# Nanobody mutations against LipB

The target is the lipoyl(octanoyl) transferase LipB from Alphaproteobacteria.

Target sequence: MFWPAAGSAPVEWVVAEGLLGYDEAVAEMERRAGLIADGLAPERVWLVEHPPLYTAGTSAKDEDLIAPERFPVHRSGRGGQYTYHGPGQRVAYVMLDLKRREPDLRRFVAALEAWLIDTLDAFNVRGERREDRVGVWVRRPEKAPDAEDKIAAIGIRVRRWVSFHGISLNVEPDLAHFSGIVPCG

Starting nanobody, numbered sequentially along the chain: EVQLAESGGGLVEPGGSLRLSCAASGRTSSIDDMGWGRQAPGKQRELVATIFSDGDTYYVDSVKGRFTISRDNAKNTVYLQMNSLKPEDTAVYYCNAIIDMGSGIQLSSWGQGTQVTVSS

Predicted structure:
Amino acid sequence: MFWPAAGSAPVEWVVAEGLLGYDEAVAEMERRAGLIADGLAPERVWLVEHPPLYTAGTSAKDEDLIAPERFPVHRSGRGGQYTYHGPGQRVAYVMLDLKRREPDLRRFVAALEAWLIDTLDAFNVRGERREDRVGVWVRRPEKAPDAEDKIAAIGIRVRRWVSFHGISLNVEPDLAHFSGIVPCG
Amino acid sequence: EVQLAESGGGLVEPGGSLRLSCAASGRTSSIDDMGWGRQAPGKQRELVATIFSDGDTYYVDSVKGRFTISRDNAKNTVYLQMNSLKPEDTAVYYCNAIIDMGSGIQLSSWGQGTQVTVSS
């Protein structure tokens, strides 16, 4: 089980077929999170891929959007700046009720990082945490001695102690799409 | 940083009342939700009550109707009025806050705790 769940509560795993629209995914996440909070639906990990798009987090700056016409831009309640989603990036939306667990978001995010690192290790990729920032990185010494790439991003929010949004893992993304934004962690 | 300081714990007889307070300091504008958890000896910490940013509340079933959470945003303080106390309410009570850290992440912050003992 790649899922760090305190108390070993059953979690529903759902894989979306094909590419999923971002607005549709957000609406479904909010609906499911509300039901989970009320005890009316199971917790869920929802694996999706999106068509090419940019999202503007709450800290997004206009100057960080270099090529605004390249892909649709969606505003999101996620904290942070601009980011890219698209084919070759696996997204996992994580909807867990933290009332059923030790209610510590710092530990929850660390558990997601550990899960990602274990997952990458299964593909002979060494992912690493950084103490001063959330996410998972890989070293790229072939590019430069201290070079690194962010291979996974984590954006977690809670509402009524139920998590939503989640993680993104770059499997084989087209890095040219990032040139339309200044990516942030 | 957000720091949380609890007060108001003590020894009380069954059926009595206590009022806990928790003052937040530091980057208090980043606080979304505030609440209380408790940890009895040998048990895992559990949520007791939360007051969400929209003013709605959550209570664990064992305290519904006896405990009331309230919040004074001007003072960055959350309160827990505990009435009709029972021996099973004996625990260390911890204040918590959900903090918006930016960059797409929230975290929880917990205080140092205040002891509540319900005993005849």

Every structure and binding outcome here comes from prediction, and none from measurement.

## Trial 1: Q106W

Q: What does tryptophan do at the binder's CDR3 position 106?

A: Q106W gives a much poorer predicted binder, with no reliable pose. Glutamine lies against target R157 and hydrogen-bonds to the backbones of target I156 and V158. A bulky ring may disrupt this close pairing of chains.

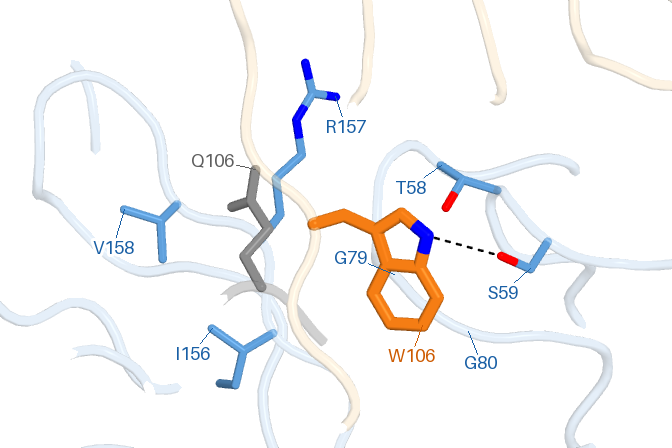
Q106W near target I156, R157 and V158, with the old side chain gray, the new one orange and target residues blue. These views use one predicted model apiece and draw its polar contacts as dashes; a bond that most other predictions lack is treated as absent in the text.

## Trial 2: D32S and D100S

Q: Can serines replace the binder's D32 in CDR1 and D100 in CDR3?

A: The pair is computed to be strongly unfavorable, and the pose becomes uncertain. D100 forms a salt bridge with target R157, which D32 only grazes. Removing negative charge near that arginine is a likely cause, though the two effects cannot be separated.

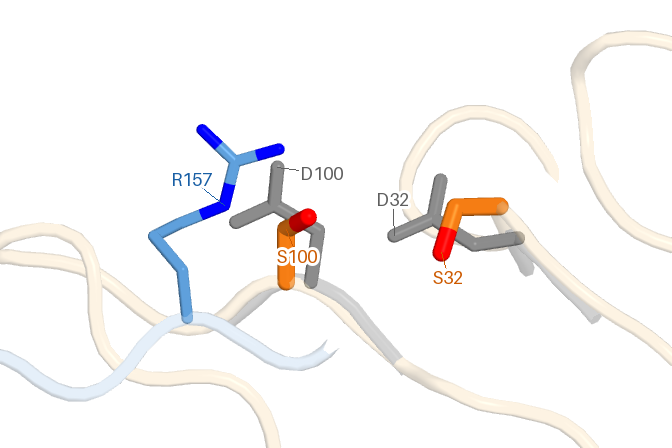
D32S and D100S with target R157.

## Trial 3: S108G

Q: What follows from trimming the binder's CDR3 S108 to glycine?

A: S108G is expected to be a weaker binder. Serine hydrogen-bonds to target D104 and the backbone of target L105, while glycine merely brushes the surface. Despite new contacts elsewhere, binder I98 and I105 lose hydrophobic packing, suggesting that the serine helps seat the loop.

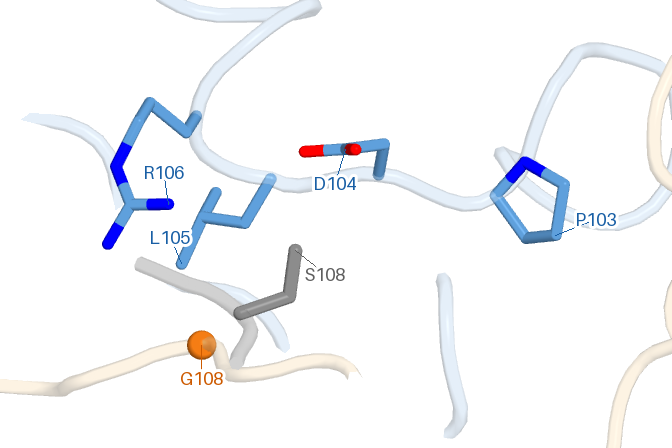
S108G beside target D104, L105 and R106.

## Trial 4: T50I

Q: How does isoleucine fare at the binder's CDR2 position 50?

A: T50I is a far poorer predicted binder and has no dependable pose. Threonine rests against target W161 and hydrogen-bonds to it. Isoleucine lacks the hydroxyl and may be too large here.

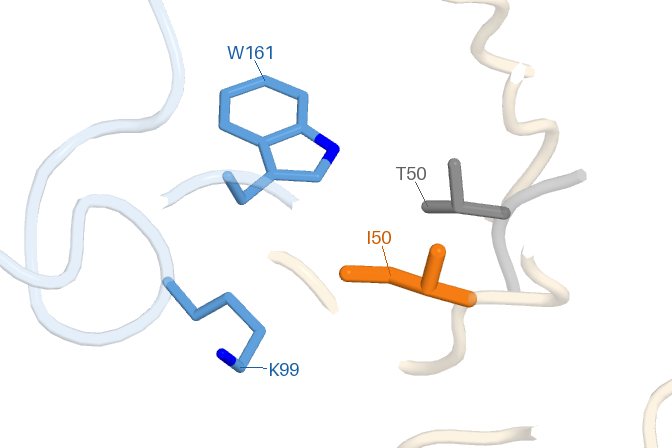
T50I near target K99 and W161.

## Trial 5: D54Q and Y58S

Q: What happens when the binder's CDR2 takes both D54Q and Y58S?

A: Binding is expected to be much weaker, and no convincing pose emerges. D54 makes a salt bridge with target R160, and Y58 leans on target K99. Losing the charge, the ring or both could be responsible.

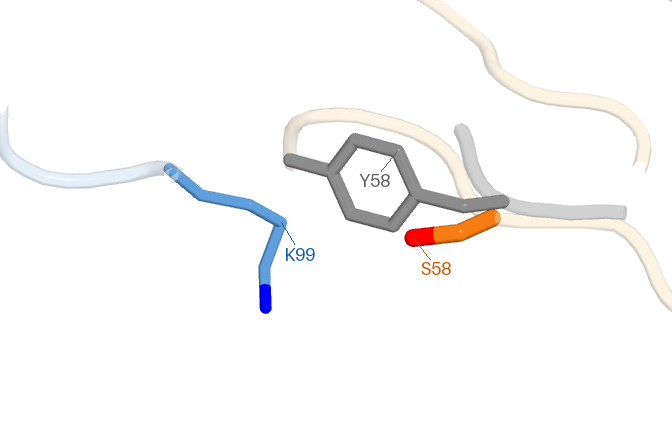
Y58S with target K99.

## Trial 6: I105V and S108G

Q: What about shrinking two binder CDR3 residues, I105 and S108?

A: Together these mutations are computed to be highly unfavorable, leaving the pose unresolved. I105 packs against target V109 and I156, and S108 bonds to target D104 and L105. The result is poorer than S108G alone, so the shorter valine probably adds to the cost.

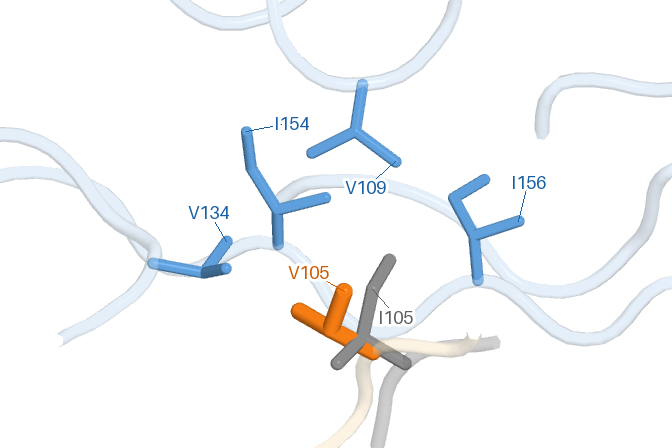
I105V among target V109, V134, I154 and I156.

## Trial 7: L107F

Q: How does phenylalanine compare with the binder's CDR3 L107?

A: L107F is about equally good as a predicted binder. Leucine packs against target R106, whereas the ring only skims target L105 and R106, and binder I98 and I105 lose some packing. The contacts do not explain why this costs so little. The starting sequence remains the working design.

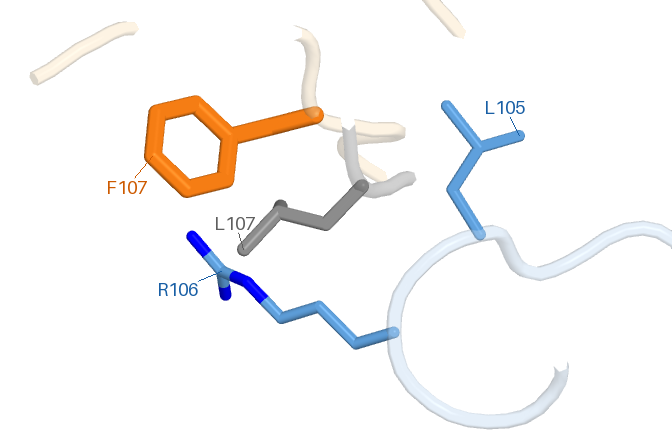
L107F beside target L105 and R106.

## Trial 8: Y58E and S103D

Q: What comes of adding acids to the binder, Y58E in CDR2 and S103D in CDR3?

A: The pair makes a better predicted binder and enters the working design. Position 58 trades packing on target K99 for packing and a salt bridge with target R160. Binder D56 gives up its own bridge to R160, and binder T50 loses contact with target W161. Position 103 only grazes the target, near G80, before and after. The new bridge is a plausible reason, but this trial cannot divide the credit.

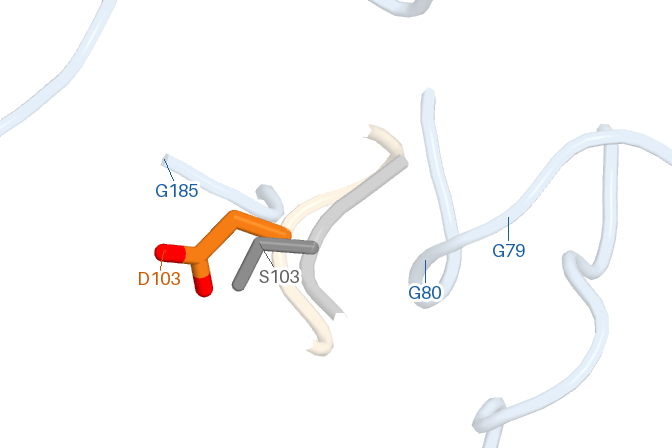
S103D near target G79, G80 and G185.

## Trial 9: S108Q

Q: What does the longer glutamine do at the binder's CDR3 position 108?

A: S108Q is expected to be a much weaker binder, without a trustworthy pose. Serine nestles against target L105, with hydrogen bonds to L105 and R106. Given the glycine result, this site seems to want a side chain that is both small and polar.

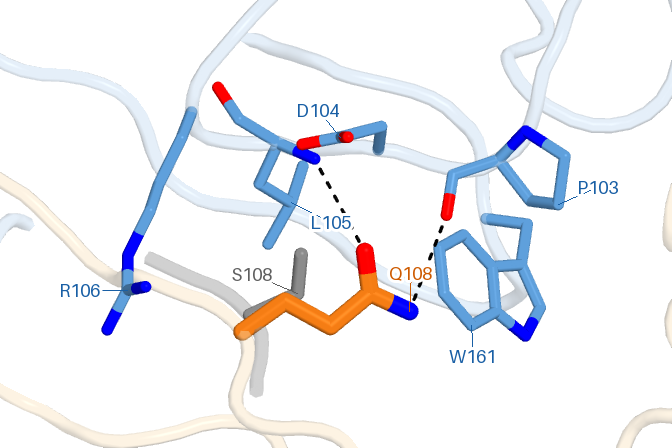
S108Q near target D104, L105 and R106.

## Trial 10: E58T

Q: Can threonine stand in for the binder's CDR2 E58?

A: E58T is computed to be unfavorable. Glutamate packs and pairs with target R160, while threonine makes no lasting contact. Binder D56 regains its bridge to R160 but apparently cannot compensate, which supports a contribution from E58 itself.

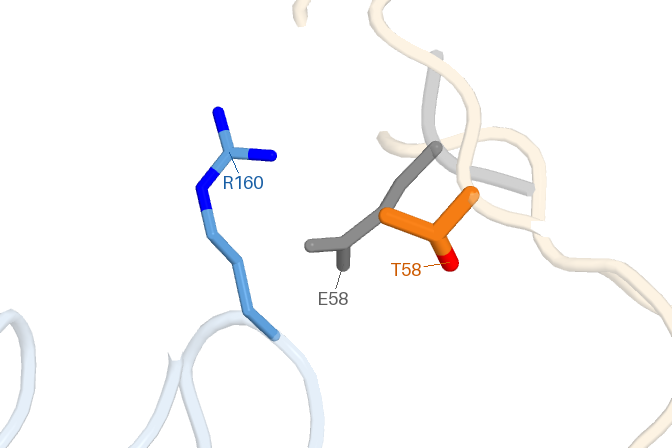
E58T with target R160.

## Trial 11: Q106Y

Q: How does tyrosine behave at the binder's CDR3 position 106?

A: Q106Y yields a far poorer predicted binder with no credible pose. Like tryptophan, tyrosine may be too bulky to preserve glutamine's fit along target I156, R157 and V158, even though it can hydrogen-bond.

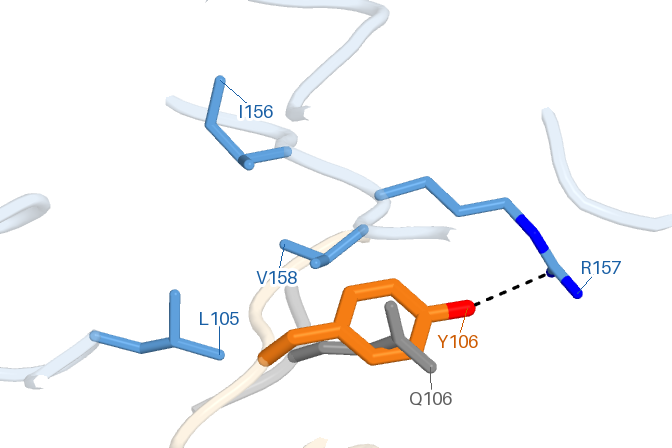
Q106Y beside target I156, R157 and V158.

## Trial 12: I99N

Q: What is the effect of making the binder's CDR3 I99 a polar asparagine?

A: I99N is expected to be a stronger binder and joins the working design. Neither residue makes steady contact with the target, so contacts offer no explanation. An effect on the loop's shape is possible.

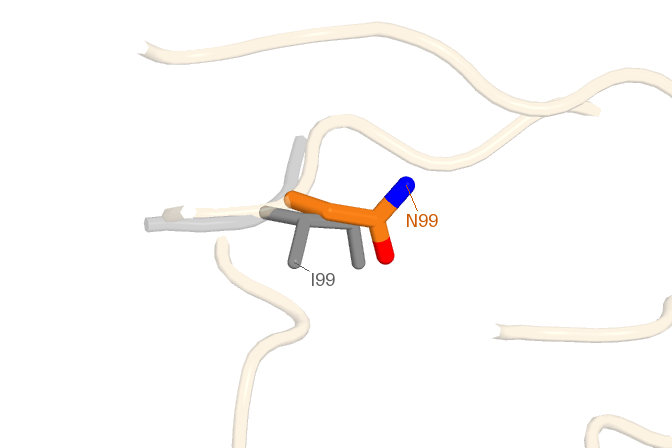
I99N, with no target residue close enough to be drawn.

## Trial 13: E58R

Q: What if the charge of the binder's CDR2 E58 is reversed?

A: E58R is computed to be very unfavorable, and the binder cannot be placed with confidence. Arginine cannot keep the salt bridge to target R160 and probably repels it, which would explain a heavier penalty than with neutral threonine.

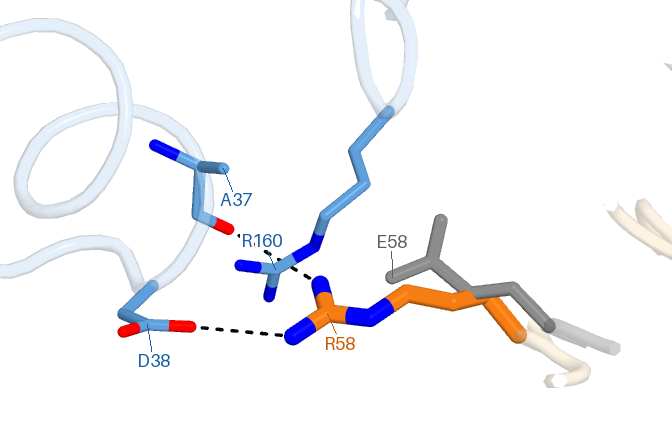
E58R near target A37, D38 and R160.

## Trial 14: E58Y and Q106H

Q: How does the binder fare with tyrosine back at CDR2 position 58 and histidine at CDR3 position 106?

A: This is a much poorer predicted binder. Y58 returns to target K99, giving up the bridge to target R160. H106 keeps the backbone hydrogen bonds to target I156 and V158 and packs against R157 and V158. Binder T50 and F52 regain target W161, but binder Q44, I98 and G104 each lose a contact. The lost bridge may contribute, though neither mutation is tested alone.

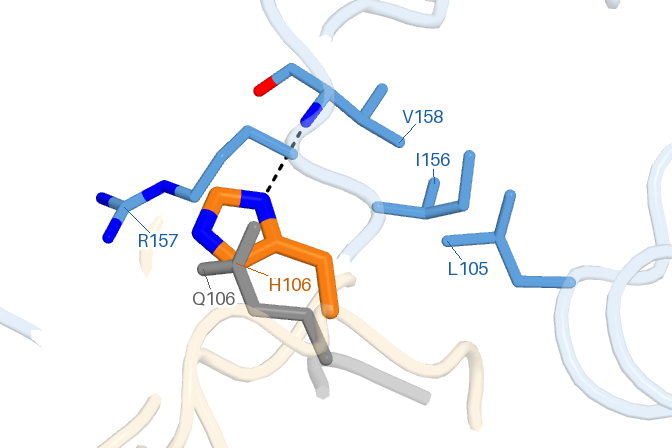
Q106H alongside target I156, R157 and V158.

## Trial 15: I105L

Q: What does swapping the binder's CDR3 I105 for leucine do?

A: I105L is computed to be favorable and is carried into the working design. Isoleucine now lies against target V134, I154 and G155, while leucine keeps only V134. The contacts therefore do not account for the gain. Leucine's different branching may suit this hydrophobic patch or the loop's backbone.

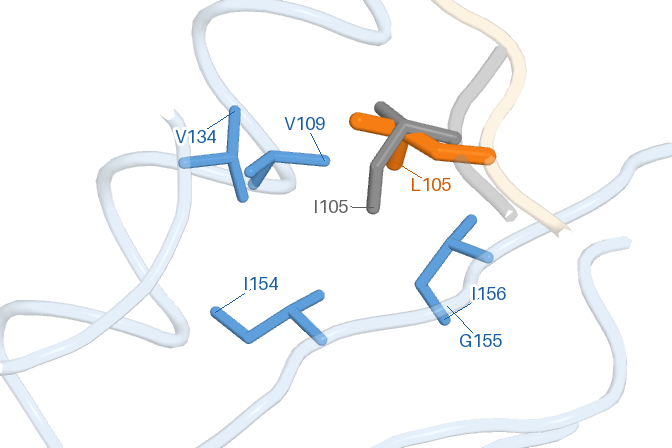
I105L among target V134, I154 and G155.

## Trial 16: L107F and S109Y

Q: What results from two aromatic mutations in the binder's CDR3, L107F and S109Y?

A: The pair is expected to give a much weaker binder. Position 107 keeps target R106 and exchanges target V109 for V134. Y109 packs against and hydrogen-bonds to target R106, which serine hardly reaches. However, binder G104 and Q106 lose their backbone bonds to target I156, and binder I98 leaves target V158, so the rings may pull the loop out of position. L107F alone changed little, but in an earlier working design, so tyrosine cannot take all the blame with certainty.

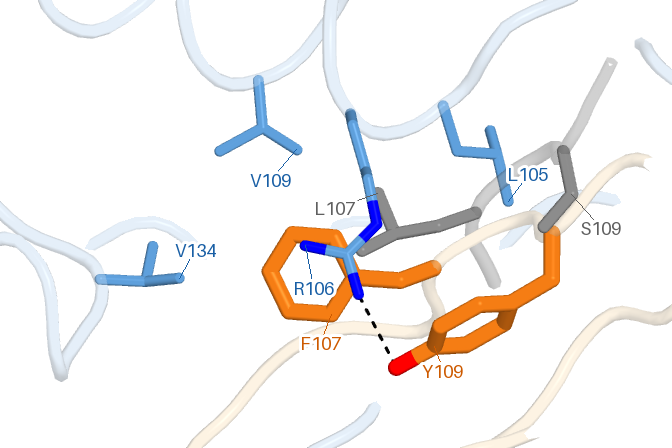
L107F and S109Y near target R106, V109 and V134.

## The resulting design

The best design carries Y58E, I99N, S103D and I105L. It is a far better predicted binder than the start, with a confidently modelled interface.

Final sequence: EVQLAESGGGLVEPGGSLRLSCAASGRTSSIDDMGWGRQAPGKQRELVATIFSDGDTEYVDSVKGRFTISRDNAKNTVYLQMNSLKPEDTAVYYCNAINDMGDGLQLSSWGQGTQVTVSS

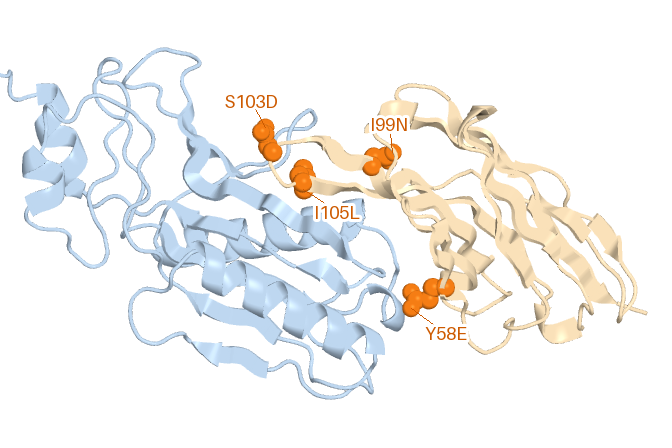
The whole final complex, with the target pale blue, the binder pale orange and side chains that differ from the start as orange spheres.

## What this target wants from a binder

The predictions favor a CDR3 that pairs backbone to backbone with target I156, through binder G104 and Q106. Glutamine does best among the residues tried at 106, and small, polar serine does best at 108, against target D104, L105 and R106.

They also favor acids facing the target's arginines: binder E58 at R160 and, with less direct evidence, D100 at R157. Asparagine is preferred over isoleucine at binder position 99 for unclear reasons, and D103 is never tested alone.

Hydrophobic side chains complete the modelled interface. Binder L105 meets target V134, binder L107 meets target R106 and V109, and binder I98 meets target L105, V158 and W161. Framework L47 and W110, both left unmutated, rest on target P103.

In the binder, the predictions argue against large aromatic rings at 106, glycine or glutamine at 108, isoleucine at 50, and removing or reversing the charge of E58. They also disfavor added bulk that gains side-chain contacts at the expense of the backbone pairing.